Designing a minibinder against Clostridium YqfC

The binder covers a largely hydrophobic patch on the Clostridium sporulation protein YqfC, formed by strands and their neighboring loops. The patch offers nonpolar side chains, a few charged ones, and exposed backbone available for hydrogen bonds.

The target sequence, possibly one domain of the protein: MSDKFRKVKESVANKLDLPREMILDLPKVTVISNSEISIENHKGVIFFGENQIKIRTSIGVVNISGGNFEIIFVGGSTIALSGKFKSIVYDDNE

The starting design, a 64-residue minibinder: SPPPDVPVLRVRLPGLTEEETRRNFEELVESLRRSGAREFVINPVSDDEEELEARRRILAEVLQ

Predicted starting complex, target first:
């Protein structure tokens, strides 16, 4: 009995406490100045070049343009980059 | 036709231990393979030559 109620309460609390982008399965892009960018809830790296990075997400491809890109963290569904960023464009699925 | 561009990923991973570095490489490789990439180059970068050599070794093990 108590396990059933606790499980229901935990499920509701998790939905209420979870970041909105996780609940909606949306990418969250965080940019610090033009030099650091992180993408949370992505679905994988499609392309990585000297001046362009493409990341698959639930809503399509996030296309990041710039230069001097370096990966500084990868974990779970998060990737963090450093570099000189010029643009972030959301493309349709390729 | 010319071969497609091969993704080249520069990877620094500042401040990570060898164990953390291995996990990050594993996650990166898994992510690339899951998205359908079959050819890619991971290029570890570091200003410390000893660190760079250790990371190249770890990466080679991950790519087996």
């Amino acid at each position: 009995m108590s396990d059933k109620f606790r499980k229901v309460k935990e499920s509701v609390a998790n939905k209420l406490d979870l970041p909105r982008e996780m609940i909606l399965d949306l990418p969250k892009v965080t940019v610090i100045s033009n030099s650091e960018i992180s993408i949370e809830n992505h679905k994988g790296v499609i392309f990585f070049g000297e001046n362009q990075i493409k990341i698959r997400t639930s809503i399509g491809v996030v296309n990041i343009s710039g230069g001097n890109f370096e990966i500084i963290f990868v974990g779970g569904s998060t990737i963090a980059l450093s570099g000189k960023f010029k643009s972030i464009v959301y493309d349709d699925n390729e | 036709s010319p071969p497609p561009d091969v993704p080249v990923l520069r990877v620094r991973l500042p401040g990570l231990t060898e164990e953390e570095t291995r996990r990050n490489f594993e996650e990166l490789v898994e992510s690339l393979r899951r998205s359908g990439a079959r050819e890619f180059v991971i290029n570890p970068v570091s200003d410390d030559e000893e660190e760079l050599e250790a990371r190249r070794r770890i990466l080679a093990e991950v790519l087996q």

All structures and all gains or losses in binding described here come from computation, and none has been measured. Each trial applies mutations to the best design so far, called the template. Residues belong to the binder unless marked as the target's.

Trial 1. In the first strand, R10 forms a salt bridge with target E70 and a backbone hydrogen bond with target I71. In the following loop, L13 rests against target I72. What does R10M+L13V do? Result: Computed binding goes down sharply, and the starting design remains the template. The variant has no reliable placement on the target, so its contacts cannot be read. Losing the positive charge and shortening the leucine are both plausible causes.

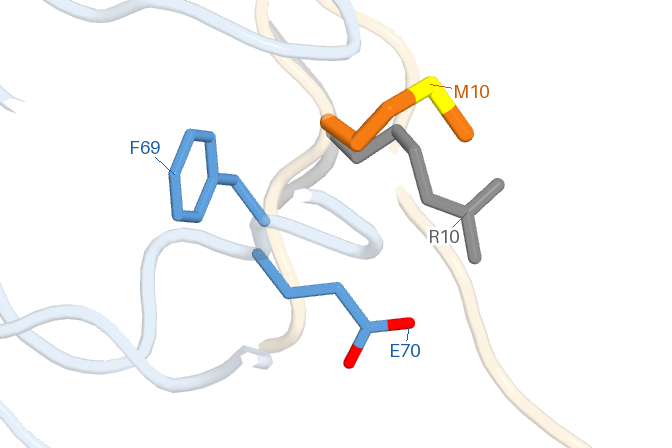
R10M near target F69 and E70, overlaid on the template's pose, with the old side chain gray, the new one orange and target residues blue. In every panel, a dashed line is a polar contact in that particular model; the description keeps to bonds found in a majority of the models.

Trial 2. Loop residue R12 also pairs with target E70 and bonds to the backbone of target I71, while L32 in the first helix touches target V45. How does R12M+L32F fare? Result: It ranks far lower and is discarded, with no dependable complex predicted. Methionine cannot keep the salt bridge, and phenylalanine may crowd the helix against the target, but the two effects cannot be separated.

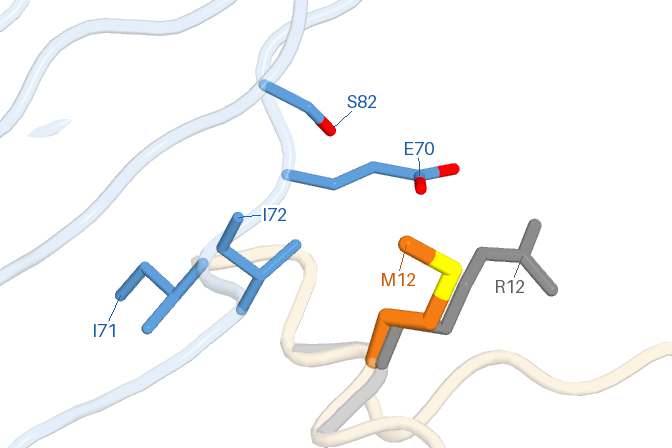
R12M, overlaid on the template's pose, with target E70, I71, I72 and S82.

Trial 3. Strand residue L9 lies against target F48 and I71, and helix residue L28 against target I71 and V74. Does L9W+L28M make a difference? Result: Predicted binding is essentially unchanged, and the template stays. W9 reaches target V45 as well, but M28 lets go of target I71. E27 also loses its contact with target V74, as do S31 and L32 with target V45, so gains and losses may roughly cancel.

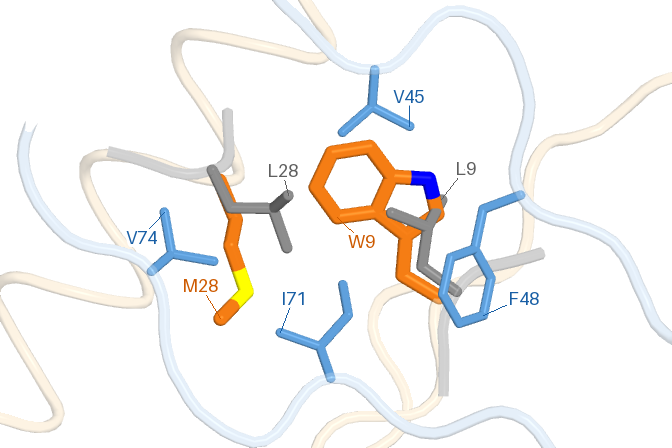
L9W+L28M among target V45, F48, I71 and V74.

Trial 4. In the opening loop, D5 has no consistent partner on the target, and P7 leans on target F48. What happens when both become aromatic in D5F+P7Y? Result: The pair is expected to hurt badly and is dropped. No clear binding arrangement emerges. Proline may shape the approach to the first strand, or the new rings may fit poorly.

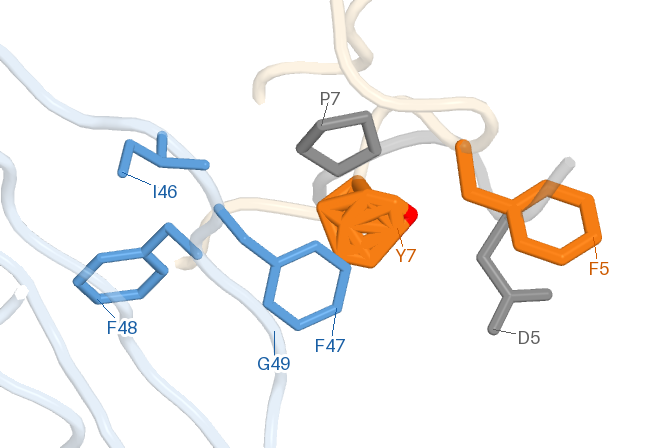
D5F+P7Y beside target I46, F47, F48 and G49.

Trial 5. R10 pairs with target E70, and L28 covers target I71 and V74. What follows from the neutral, polar replacements R10S+L28N? Result: Predicted binding is greatly reduced, so the template is kept. The variant's position is uncertain. A likely explanation is that serine gives up the charge pair while asparagine brings an amide onto a surface better suited to hydrocarbon.

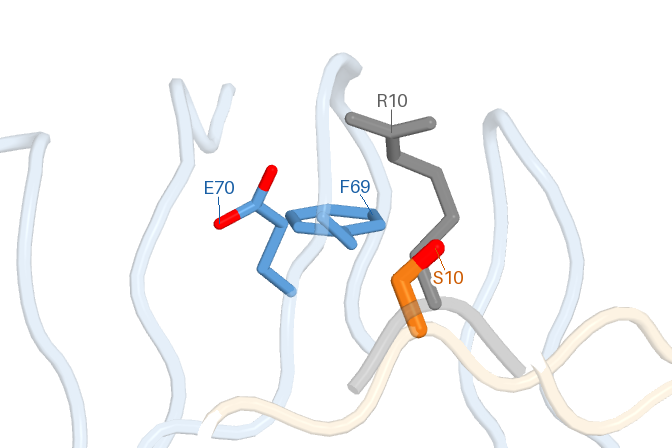
R10S next to target F69 and E70.

Trial 6. P7 and L13 flank the first strand, touching target F48 and I72 respectively. How does P7A+L13M, which keeps both nonpolar, compare? Result: It ranks lower and is not retained. No trustworthy complex is available to explain why. Both replacements are more flexible than the originals, so shape and rigidity may matter alongside hydrophobicity.

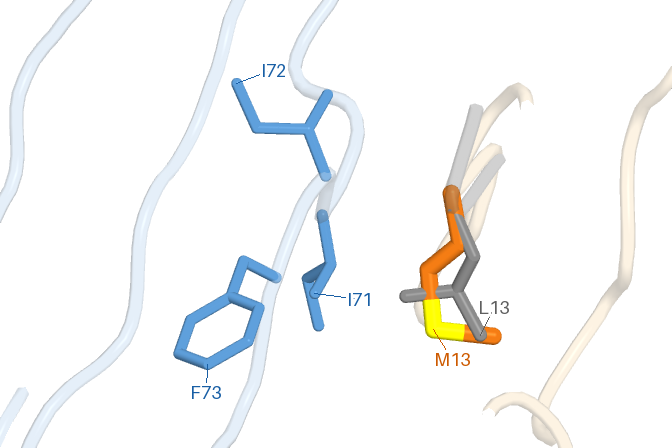
L13M, overlaid on the template's pose, with target I71, I72 and F73.

Trial 7. Strand residue V8 grazes target F48, L13 meets target I72, and helix residue N24 touches target V74 and hydrogen-bonds to its backbone. What is the effect of V8T+L13D+N24Q? Result: Computed binding falls steeply, and the template stands. The model cannot settle on a bound position. Placing aspartate against isoleucine is probably costly, and the longer glutamine may misplace the hydrogen-bonding amide.

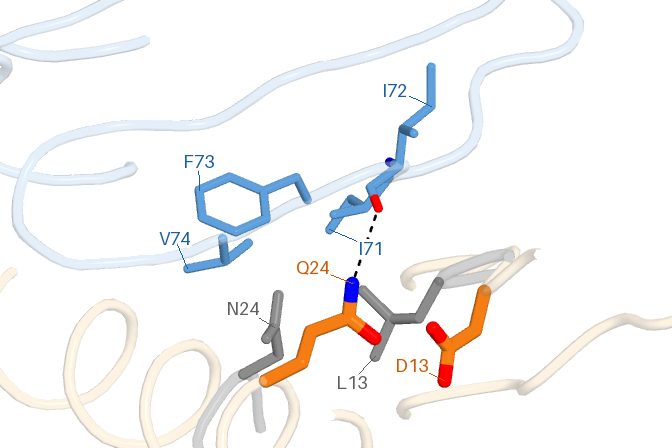
L13D and N24Q along target I71, I72, F73 and V74.

Trial 8. L9 contacts target F48 and I71, L32 contacts target V45, and A37, in the loop after the helix, makes no lasting contact. Where does L9F+L32A+A37F rank? Result: It ranks higher and becomes the template. F9 keeps the leucine's partners, A32 withdraws from the interface, and F37 settles against target V45 and I46. N24 gains contact with target F73, while S31 loses its hydrogen bond to target V45 and S35 its contact with target G44. Moving hydrophobic bulk from position 32 to 37 may cover the patch better, though no single mutation can take the credit.

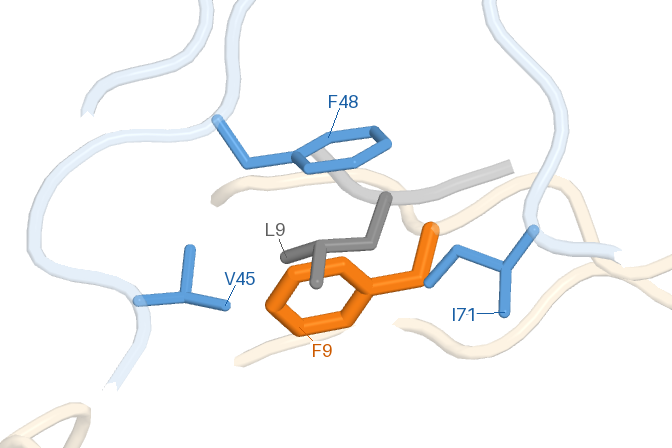
L9F with target V45, F48 and I71.

Trial 9. R10 and R12 both form salt bridges with target E70, and S35, at the helix's end, hydrogen-bonds to the backbone of target V45. What do the rings of R10F+R12W+S35F bring? Result: Predicted binding is much reduced, and the variant is set aside without a well-defined complex. Target E70 loses both arginine partners, a probable cause, and position 35 may have little room for a ring.

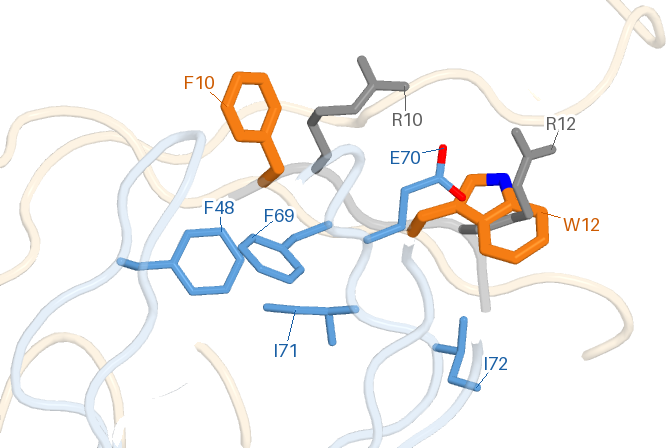
R10F and R12W, overlaid on the template's pose, with target F48, F69, E70, I71 and I72.

Trial 10. F9 sits against target F48 and I71 and L13 against target I72, whereas V41 in the second strand has no regular target contact. How does F9L+L13A+V41G turn out? Result: It ranks far below the template, which stays, and cannot be placed with confidence. Leucine served at position 9 in the starting design, so suspicion falls more on the other two. Alanine may fall short of target I72, and glycine may destabilize the binder's own sheet.

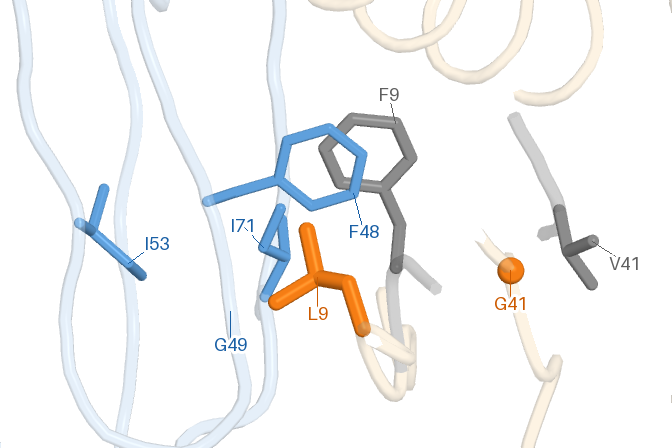
F9L and V41G with target F48, G49, I53 and I71.

Trial 11. V8 only brushes target F48, and helix residue E27 lies against target V74 and G75. Does V8L+E27M help or hurt? Result: It is expected to hurt and is not carried forward. L8 still only brushes target F48, while M27 keeps the glutamate's partners and adds target G76. These contacts do not explain the decline, a reminder that touching more of the target need not improve a prediction.

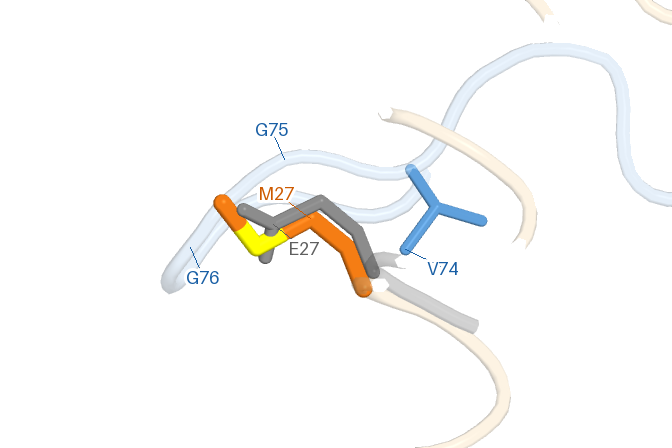
E27M beside target V74, G75 and G76.

Trial 12. In this template P7 makes only glancing contact with target F48, as does the binder's own V45, a loop residue, with target E70. What comes of P7H+V45Y? Result: Computed binding goes down a long way, leaving the template in place. No reliable interface is predicted, and the faint original contacts explain little. Every variant replacing P7 has ranked lower, which suggests a structural role, although each carries another mutation.

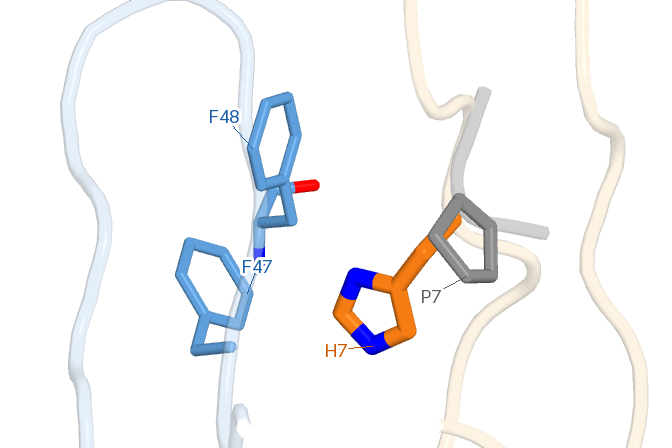
P7H near target F47 and F48.

Trial 13. R10 pairs with target E70, loop residue P14 touches target I72, and F37 covers target V45 and I46. How much does R10K+P14A+F37Y change? Result: The variant ranks far lower, lacks a convincing bound structure and is dropped. Lysine keeps the charge but not arginine's hydrogen-bonding geometry, alanine loosens the loop, and tyrosine adds a hydroxyl near nonpolar residues. Any of these could be responsible.

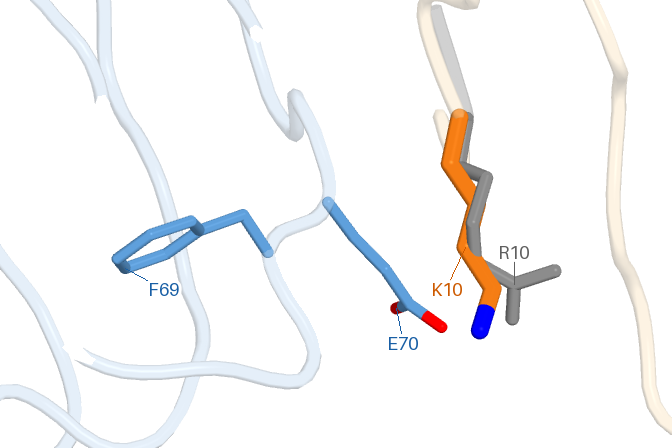
R10K with target F69 and E70.

Trial 14. S35 hydrogen-bonds to the backbone of target V45, and nearby F37 rests on target V45 and I46. What happens when both shrink in S35G+F37I? Result: Predicted binding is greatly improved, making this the new template. I37 keeps the ring's partners, and G35 lightly touches target K43, G44, V45, I46 and R56. F9 now reaches target V45, S31 forms a backbone-to-backbone hydrogen bond with that same residue, and R34 bonds to the backbone of target G76. Together, the smaller residues probably let the helix end sit closer.

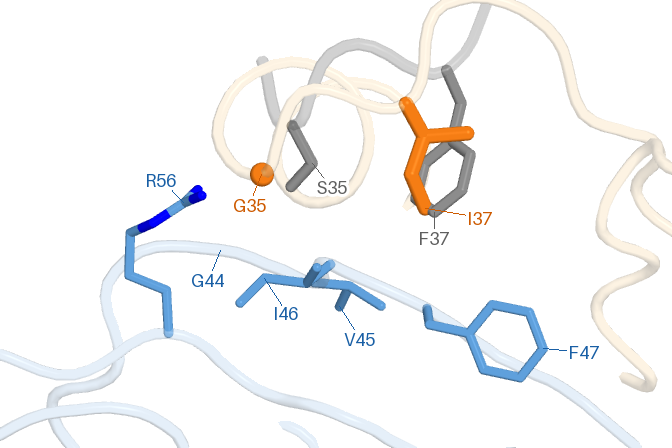
S35G+F37I with target G44, V45, I46, F47 and R56.

Trial 15. A32 just reaches target V45, and I37 lies against target V45 and I46. How does A32F+I37L perform? Result: Computed binding drops heavily, with no credible placement, and the template holds. Both variants containing F32 have ranked far lower, consistent with crowding, though leucine's different branching at position 37 could also contribute.

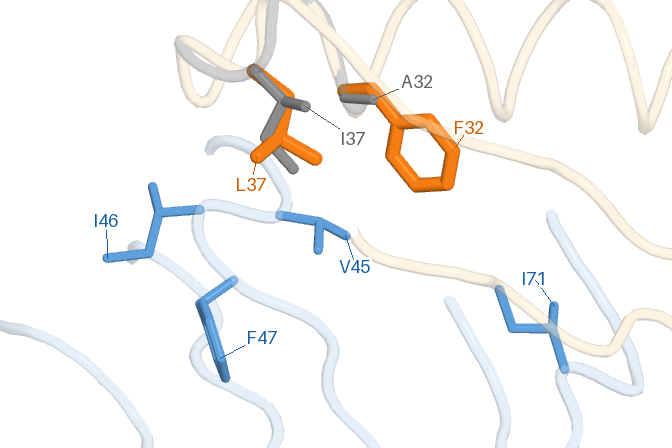
A32F+I37L among target V45, I46, F47 and I71.

Trial 16. E27 touches target V74 and G75, while N43 in the second strand has no stable contact with the target. What does moving a negative charge through E27S+N43E do? Result: Computed binding goes up, and the variant becomes the template. S27 touches the same residues and E43 stays out of contact, so the contacts do not account for the gain. A small side chain may suit this glycine-containing target loop, which would also fit the decline with M27, but neither trial isolates position 27.

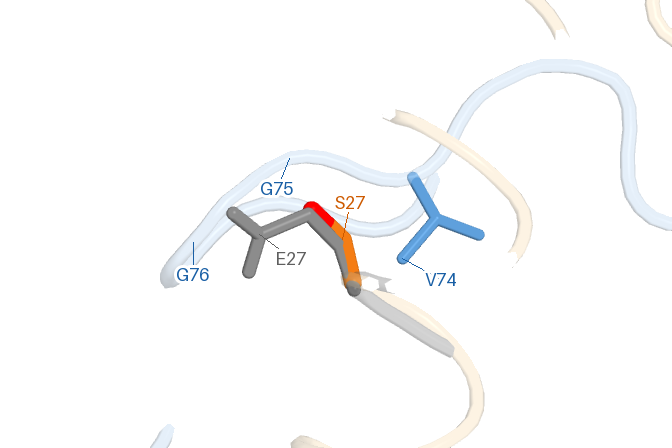
E27S beside target V74, G75 and G76.

The best design overall comes from trial 16 and ranks far above the start. Relative to the starting sequence, it carries L9F+E27S+L32A+S35G+A37I+N43E, and its interface is predicted with confidence.

The final sequence: SPPPDVPVFRVRLPGLTEEETRRNFESLVESARRGGIREFVIEPVSDDEEELEARRRILAEVLQ

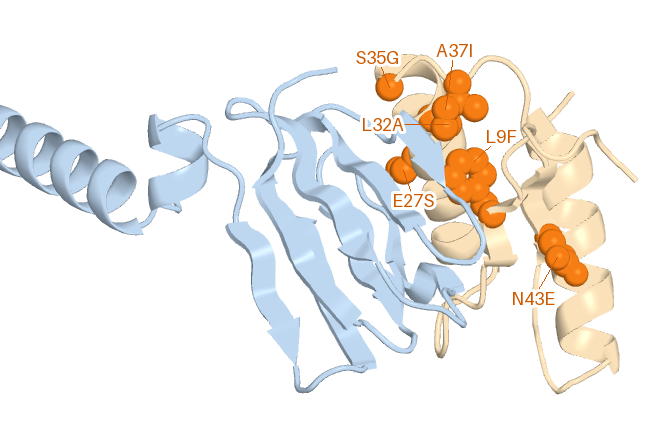
The whole final complex, with the target pale blue, the binder pale orange and side chains that differ from the start shown as orange spheres.

What does this target want from a binder? The predictions favor a strand and loop whose backbone, at positions 10, 12 and 13, hydrogen-bonds to target I71, with arginines at 10 and 12 pairing with target E70. Nonpolar side chains surround this pairing: P7 on target F48, F9 on target V45, F48 and I71, V11 on target I71, and L13 and P14 on target I72.

Along the helix, the predictions favor N24 bonding to the backbone of target V74, a hydrophobic L28 over target I71 and V74, and small residues at 27, 32 and 35, followed by isoleucine at 37 on target V45 and I46. In this arrangement, S31, R34 and G35 hydrogen-bond to target V45, G76 and R56 respectively.

The predictions disfavor variants that replace either arginine, L13 or the prolines at 7 and 14, put polar groups on the hydrophobic patch, or add rings at 32 or 35. Because every trial combines mutations, these preferences are firmer for the combinations than for any one position.